# Substitutions in a minibinder against a periplasmic heavy metal sensor

Target, a periplasmic heavy metal sensor from an Acidobacteriota bacterium (possibly one domain of it): MPAPRKGAPVLRPNRASQPADDFAGLKFTNDQKAEIDQIHQDMKSRMDAVAKDEKLTSEQRDAMLDGYRRMERNQVFKLLTPEQQREVRARIRAQRVAKQEAQKKLSPPR

Starting binder, 80 residues: MEEEKLKKELKRLKKKFIKLLQKFYPKIAETGEIDEDLIEDFADFNRYFTIFTKSPGPSSIAIKVLKEFAEYLEDILENE

Structure prediction before any mutation:
């Protein structure tokens, strides 16, 4: 089981789930877009190297990729304005509430 | 040779992680200084070391990645 998602004052990862959803819909300046693209390119290069390393077990590889996803979210979050950061945190909170409601609906059908 | 070097590097990184943990624990006692996300990062980082103490041992890329994780944690602690 993946660990429960909770990160530093940066984005909260969803247990190795997709961090891009945390930033969806935000309006980025051109400078932010360029810096975010650079971060993604750099992290993709690092993740590709991990994915290609056949000496890692699946567990080891997953752990390394999970760590890089945490770092990537932190780097992007640091580029955000305080207002953008507040919006991202509000989305994460709303996602947790929606997830709890969805699980209530799924739990009864045993 | 190379395997022995990587094992030495893993031991060094574990010692560095312990030092970071020693800086981290006083901040946990003050809970308002470190959020639960950072606590989770340290817990996961410790588990990453445990994964590499099993067979097979660390690869060169695993050591590089673990170094980057330690630097990430150190940066957060200093700039929090």
């Amino acid at each position: 089981m993946p660990a429960p998602r909770k990160g530093a004052p940066v984005l909260r990862p969803n247990r190795a789930s997709q961090p891009a959803d945390d930033f969806a819909g935000l309006k980025f300046t051109n400078d932010q877009k360029a810096e975010i693209d650079q971060i993604h390119q750099d992290m993709k290069s690092r993740m590709d190297a991990v994915a290609k390393d056949e000496k890692l077990t699946s567990e080891q590889r997953d752990a390394m990729l999970d760590g890089y996803r945490r770092m990537e979210r932190n780097q992007v979050f640091k580029l955000l304005t305080p207002e953008q950061q507040r919006e991202v945190r509000a989305r994460i909170r709303a996602q947790r509430v929606a997830k709890q409601e969805a699980q209530k609906k799924l739990s009864p059908p045993r | 040779m190379e395997e022995e070097k990587l094992k030495k590097e893993l031991k060094r990184l574990k010692k560095k992680f312990i030092k970071l943990l020693q800086k981290f624990y006083p901040k946990i006692a003050e809970t308002g200084e470190i959020d639960e996300d950072l606590i989770e990062d340290f817990a996961d980082f410790n588990r990453y070391f445990t994964i590499f103490t099993k067979s097979p041992g660390p690869s060169s890329i695993a050591i590089k990645v673990l170094k980057e994780f330690a630097e990430y944690l150190e940066d957060i602690l200093e700039n929090e």

The site is mostly helical. Target Ala63, Met64, Gly67, Tyr68 and Met71 form a largely nonpolar patch, bordered by charged residues including Arg46, Asp66, Arg70 and Lys78. The binder meets it with helices 2 and 3 and the loop between them.

All structures and binding effects here are model predictions, not experimental findings. Each variant is compared with the reference, the best design so far. Substitutions are always in the binder.

## Variant 1

Leucine 38 to glutamate, phenylalanine 69 to leucine and isoleucine 76 to valine give a large predicted loss. The model cannot place this binder reliably, so its contacts are unknown. Of the original residues, only Phe69 consistently touches the target, covering Met64, Gly67, Tyr68 and Met71. Losing that ring may matter, but a charge at 38 could also disturb the binder's fold. The starting design remains the reference.

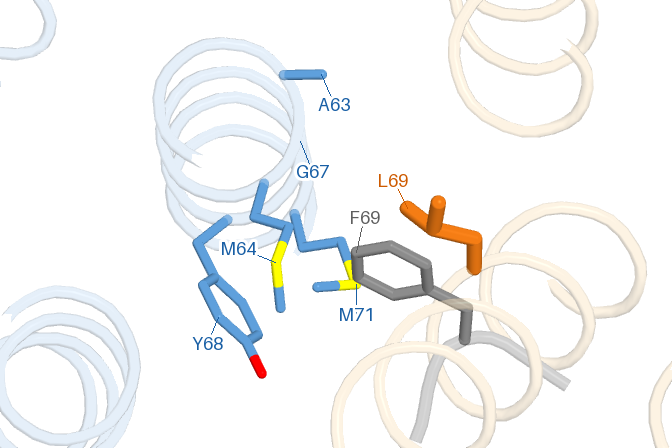
Phenylalanine 69 to leucine near target Met64, Gly67, Tyr68 and Met71, with the old side chain gray, the new one orange and target residues blue. In every panel, a dashed line is a polar contact in that particular model; the description keeps to bonds found in a majority of the models.

## Variant 2

With aspartate 35 to leucine, phenylalanine 69 to leucine and aspartate 75 to glutamate, the binder is predicted to bind more weakly. The pose moves, and Leu69 keeps none of the ring's contacts, suggesting it is too small to reach the patch. Glu75 loses the salt bridge to target Lys78, while position 35 stays off the interface. The variant is dropped.

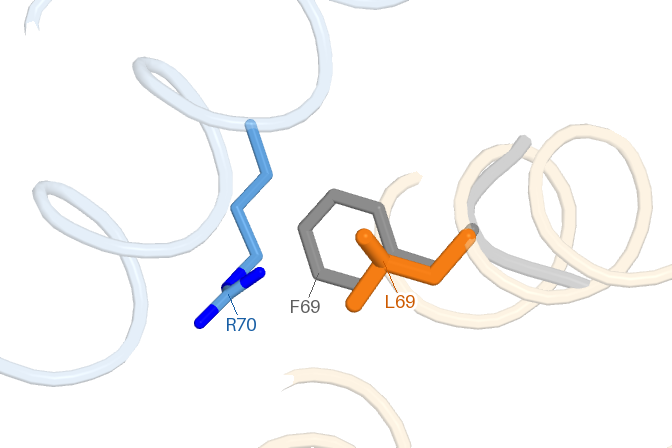
Phenylalanine 69 to leucine with target Arg70, the old binder overlaid on the new pose.

## Variant 3

Glutamate 40 to asparagine, aspartate 41 to asparagine and tyrosine 48 to leucine are expected to reduce affinity. Neutral Asn41 cannot keep the salt bridge to target Arg70. In a shifted pose, Leu48 still meets target Ala63 and Met64, but loses Gly67 and the hydrogen bond to Asp66. Either loss could contribute, and the reference stands.

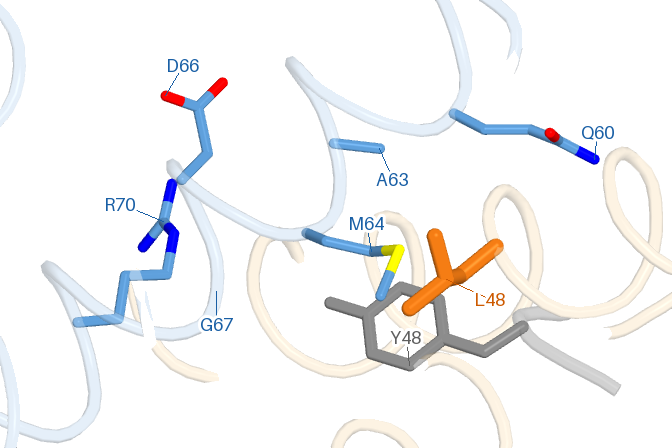
Tyrosine 48 to leucine near target Ala63, Met64, Asp66 and Gly67.

## Variant 4

After isoleucine 51 to glutamate, glutamate 68 to aspartate and tyrosine 72 to threonine, the modelled interaction gets weaker. The binder shifts, and Glu51 trades packing against target Glu59 and Gln60 for a backbone hydrogen bond to Gln60. The shorter Asp68 still pairs with target Arg46 but no longer hydrogen-bonds to target Tyr68. Thr72 loses target Met71. None is kept.

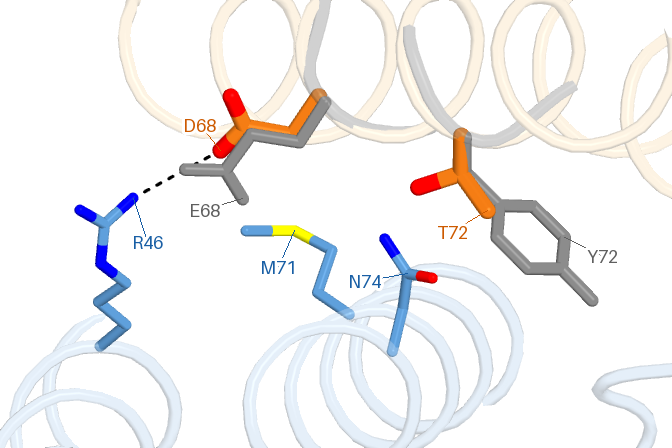
Glutamate 68 to aspartate and tyrosine 72 to threonine near target Arg46, Met71 and Asn74, the old binder overlaid on the new pose.

## Variant 5

With aspartate 37 to glutamate and valine 65 to phenylalanine, the binder is predicted to bind more tightly. Val65 reaches only target Met64 and Tyr68; in an adjusted pose, Phe65 also covers Gly67 and Met71. Glycine has no side chain, which plausibly leaves room for a ring to lie against the helix. The longer Glu37 adds a salt bridge to target Arg96, so either substitution may be responsible. This becomes the reference.

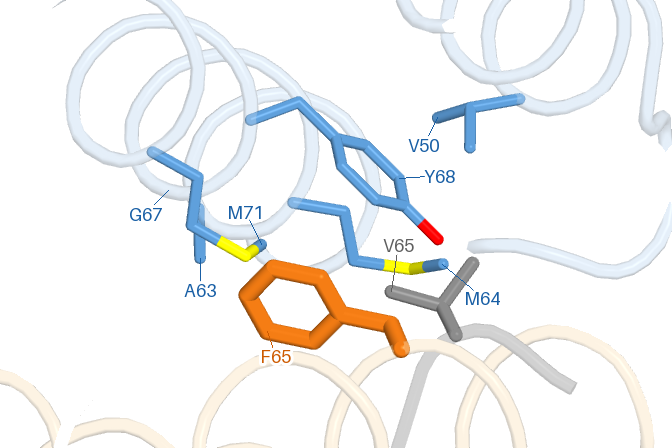
Valine 65 to phenylalanine near target Met64, Gly67, Tyr68 and Met71.

## Variant 6

Tyrosine 48 to histidine, glutamate 68 to asparagine and aspartate 75 to glutamate leave the binder less likely to bind, by the model. His48 keeps contact with target Ala63. Asn68 hydrogen-bonds to target Tyr68 but loses the salt bridge to Arg46, and Glu75 only grazes target Lys78. The missing charge pairs are a likely cost. The variant is set aside.

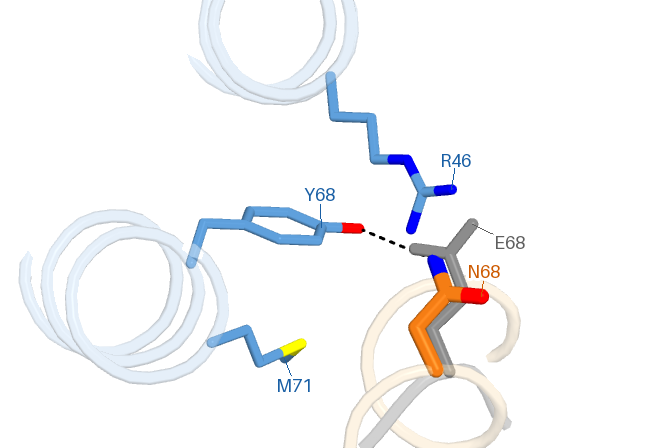
Glutamate 68 to asparagine near target Arg46, Tyr68 and Met71.

## Variant 7

Alanine 62 to glutamine and tyrosine 72 to asparagine leave predicted binding about the same. Gln62 reaches target Leu56 and Met64 and hydrogen-bonds to Gln60. Asn72 keeps target Met71 and replaces packing against Asn74 with a hydrogen bond. The contacts do not explain why these additions bring no benefit. Neither is adopted here.

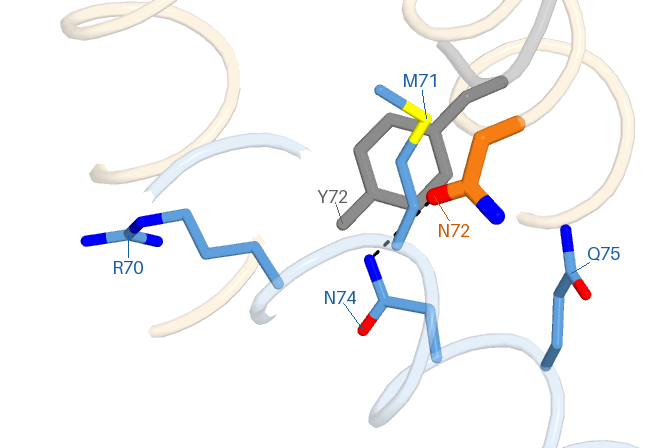
Tyrosine 72 to asparagine near target Met71 and Asn74.

## Variant 8

Glutamate 36 to methionine, isoleucine 51 to methionine and aspartate 75 to glutamate make little difference to the modelled interaction. Met36 gives up a salt bridge to target Arg96, while Met51 extends its packing to target Ala63; these effects may cancel. Glu75 holds the bridge to target Lys78 this time. The reference is unchanged.

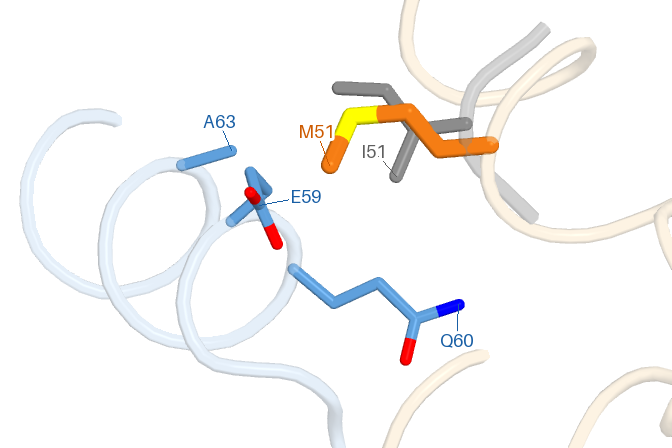
Isoleucine 51 to methionine near target Glu59, Gln60 and Ala63.

## Variant 9

Alanine 62 to threonine and phenylalanine 65 to asparagine are expected to reduce affinity sharply. Thr62 settles against target Met64, but Asn65 loses Gly67 and Met71, and the pose shifts. A small polar amide probably substitutes poorly for a ring on this nonpolar surface. Both are discarded.

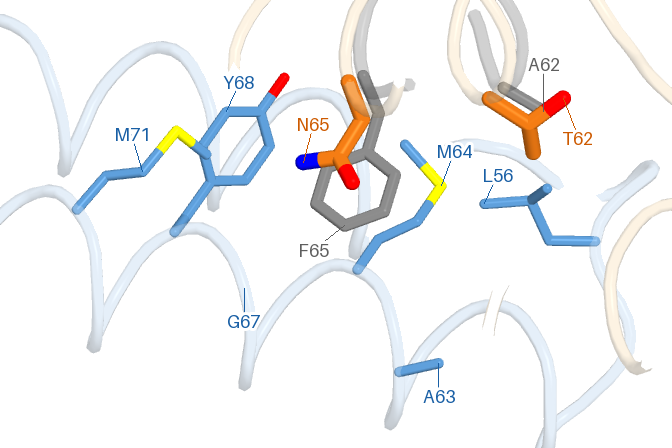
Phenylalanine 65 to asparagine and alanine 62 to threonine near target Leu56, Met64, Gly67, Tyr68 and Met71.

## Variant 10

Glutamate 68 to tryptophan and isoleucine 76 to leucine produce a predicted loss. Trp68 rests against target Arg46 and Tyr68, without the salt bridge and hydrogen bond that glutamate makes to them. Position 76 only brushes target Asn74 either way, suggesting that bulk cannot replace the polar contacts at 68. The reference stays.

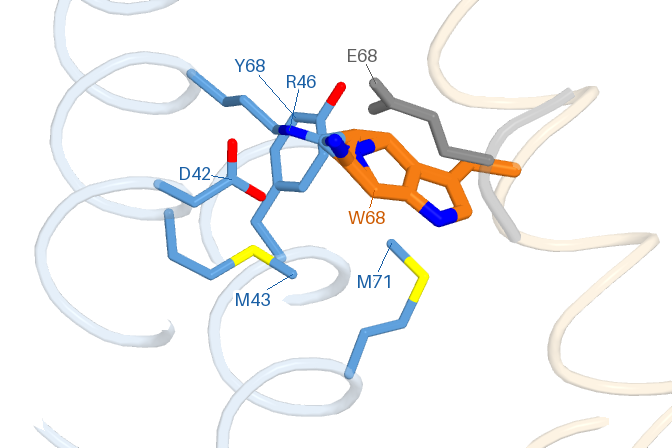
Glutamate 68 to tryptophan near target Arg46, Tyr68 and Met71.

## Variant 11

Glutamate 36 to proline, glutamate 40 to aspartate and tyrosine 72 to asparagine bring a predicted gain. The salt bridge to target Arg96 passes from position 36 to Asp40, while Pro36 still lies against that arginine. Proline often suits the start of a helix, as here. Binder Glu37 gains contacts with target Arg70 and Ile92. Asn72 hydrogen-bonds to target Asn74, as in the neutral variant 7, so the benefit may come mainly from helix 2. All three enter the reference.

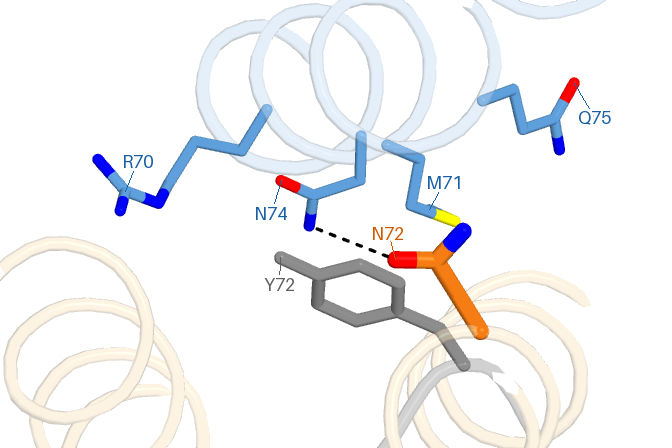
Tyrosine 72 to asparagine near target Arg70, Met71 and Asn74.

## Variant 12

With isoleucine 61 to leucine, lysine 64 to proline and phenylalanine 65 to tyrosine, the modelled interaction gets much weaker. Leu61 loses target Leu56 and Met64. Pro64 removes a positive charge near target Arg46 but may distort helix 3. Tyr65 keeps the ring's contacts and hydrogen-bonds to the backbone of target Ala63, though burying a hydroxyl can be costly. The causes cannot be separated, and none is kept.

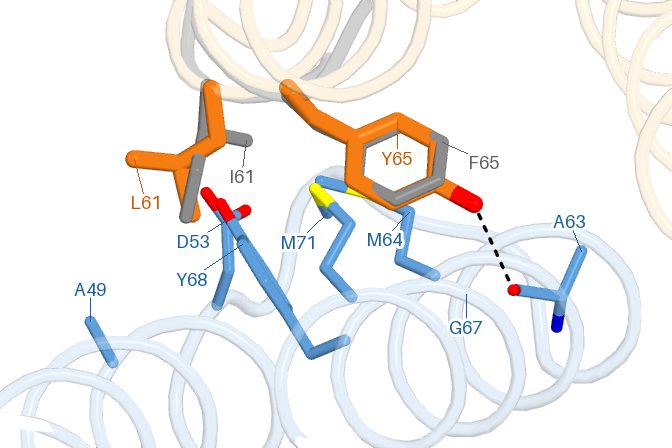
Phenylalanine 65 to tyrosine and isoleucine 61 to leucine near target Ala49, Asp53, Ala63, Met64 and Tyr68.

## Variant 13

Arginine 47 to histidine, tyrosine 48 to phenylalanine and phenylalanine 69 to tyrosine give no clear predicted change. His47 loses a salt bridge to target Asp66, and Phe48 loses a hydrogen bond to the backbone of target Gly67. Both rings keep their packing, which suggests that it matters more than a hydroxyl at either position. The reference is retained.

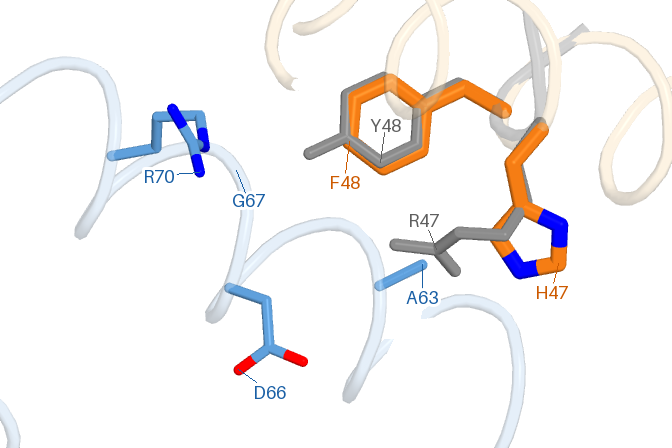
Tyrosine 48 to phenylalanine and arginine 47 to histidine near target Ala63, Asp66, Gly67 and Arg70.

## Variant 14

Given isoleucine 51 to leucine, phenylalanine 65 to tyrosine and aspartate 75 to tryptophan, the binder is predicted to bind far more weakly. Leu51 loses target Gln60, and Trp75 touches target Lys78 without a salt bridge. Tyr65 covers the same residues as phenylalanine. Its presence in two large predicted losses casts suspicion on the hydroxyl, although neither isolates it. The variant is dropped.

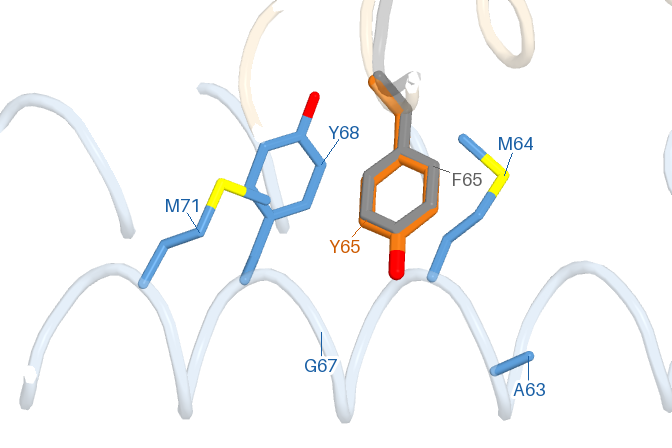
Phenylalanine 65 to tyrosine near target Met64, Gly67, Tyr68 and Met71.

## Variant 15

Arginine 47 to asparagine, lysine 64 to arginine and phenylalanine 65 to arginine make the binder much less likely to bind, by the model. No reliable pose emerges. Arg65 would put a charge on the nonpolar patch, a plausible cause. Asn47 cannot form a salt bridge to target Asp66, but variant 13 tolerates that loss, and position 64 stays positive. None carries forward.

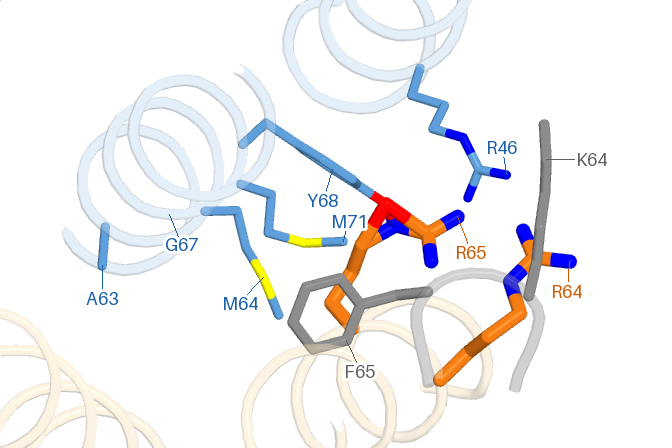
Phenylalanine 65 to arginine and lysine 64 to arginine near target Arg46, Met64, Tyr68 and Met71.

## Variant 16

Aspartate 44 to alanine, isoleucine 76 to arginine and glutamate 80 to leucine are expected to enhance affinity. Asp44 pairs with target Arg70 but sits close to the like-charged Asp66. Ala44 gives up both interactions and rests against Arg70. Reduced repulsion and alanine's preference for helices may help, although variant 13 also loses that repulsion without benefit. Arg76 still touches target Asn74, and position 80 stays off the interface. This becomes the reference.

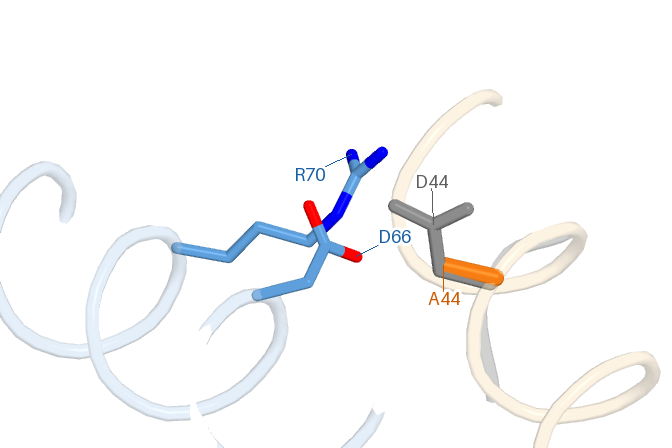
Aspartate 44 to alanine near target Asp66 and Arg70.

## Variant 17

Proline 56 to serine, isoleucine 61 to lysine and aspartate 75 to tyrosine weaken the modelled interaction. Ser56 loses the loop's contacts with target Thr57 and Gln60. Lys61 forms a salt bridge to target Asp53 but leaves Ala49, Val50, Leu56 and Met64, probably a poor trade. Tyr75 loses the bridge to target Lys78. The reference stands.

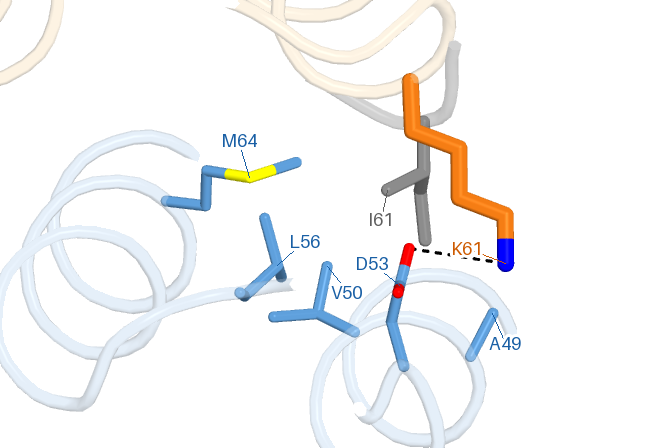
Isoleucine 61 to lysine near target Ala49, Val50, Asp53, Leu56 and Met64.

## The resulting design

Variant 16 is the best overall, combining its substitutions with those of variants 5 and 11. It is predicted to bind far more tightly than the starting design, with a confidently modelled interface.

Final binder: MEEEKLKKELKRLKKKFIKLLQKFYPKIAETGEIDPELIDDFAAFNRYFTIFTKSPGPSSIAIKFLKEFAENLEDRLENL

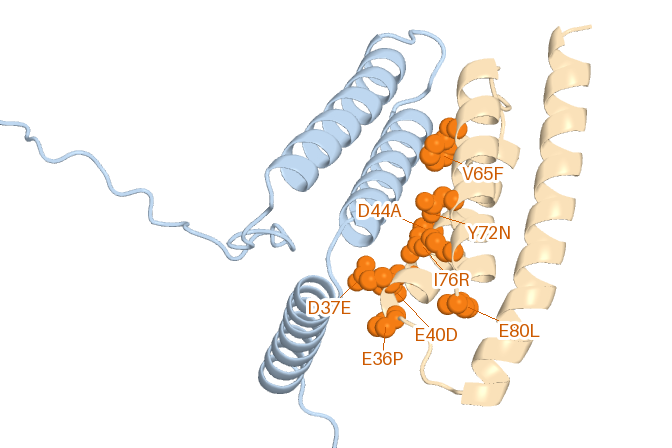
The final complex, with the target pale blue, the binder pale orange and side chains that differ from the start as orange spheres.

## What the predictions favor

Because substitutions come in groups, these preferences are inferences. At the center, the predictions favor phenylalanine at binder position 65, over target Met64, Gly67, Tyr68 and Met71. It is flanked by rings at 48 and 69, where phenylalanine and tyrosine both appear acceptable. Binder Ile61 suits the nonpolar cluster around target Val50 and Leu56, while Ile51 and Pro56 hold the edge near target Gln60.

Around the rim, the predictions favor acids facing the target's basic residues: binder Glu68 at Arg46, Asp41 at Arg70, Asp75 at Lys78, and Glu37 and Asp40 at Arg96. Binder Pro36 fits the start of helix 2, and a small neutral residue suits 44, near target Asp66.

The choices to avoid are polar or charged groups at 65, probably including tyrosine's hydroxyl, leucine at 48 or 69, and lysine at 61. The same caution applies to proline within helix 3, shortening Glu68, and replacing the acids at 68 and 75 with bulky aromatics.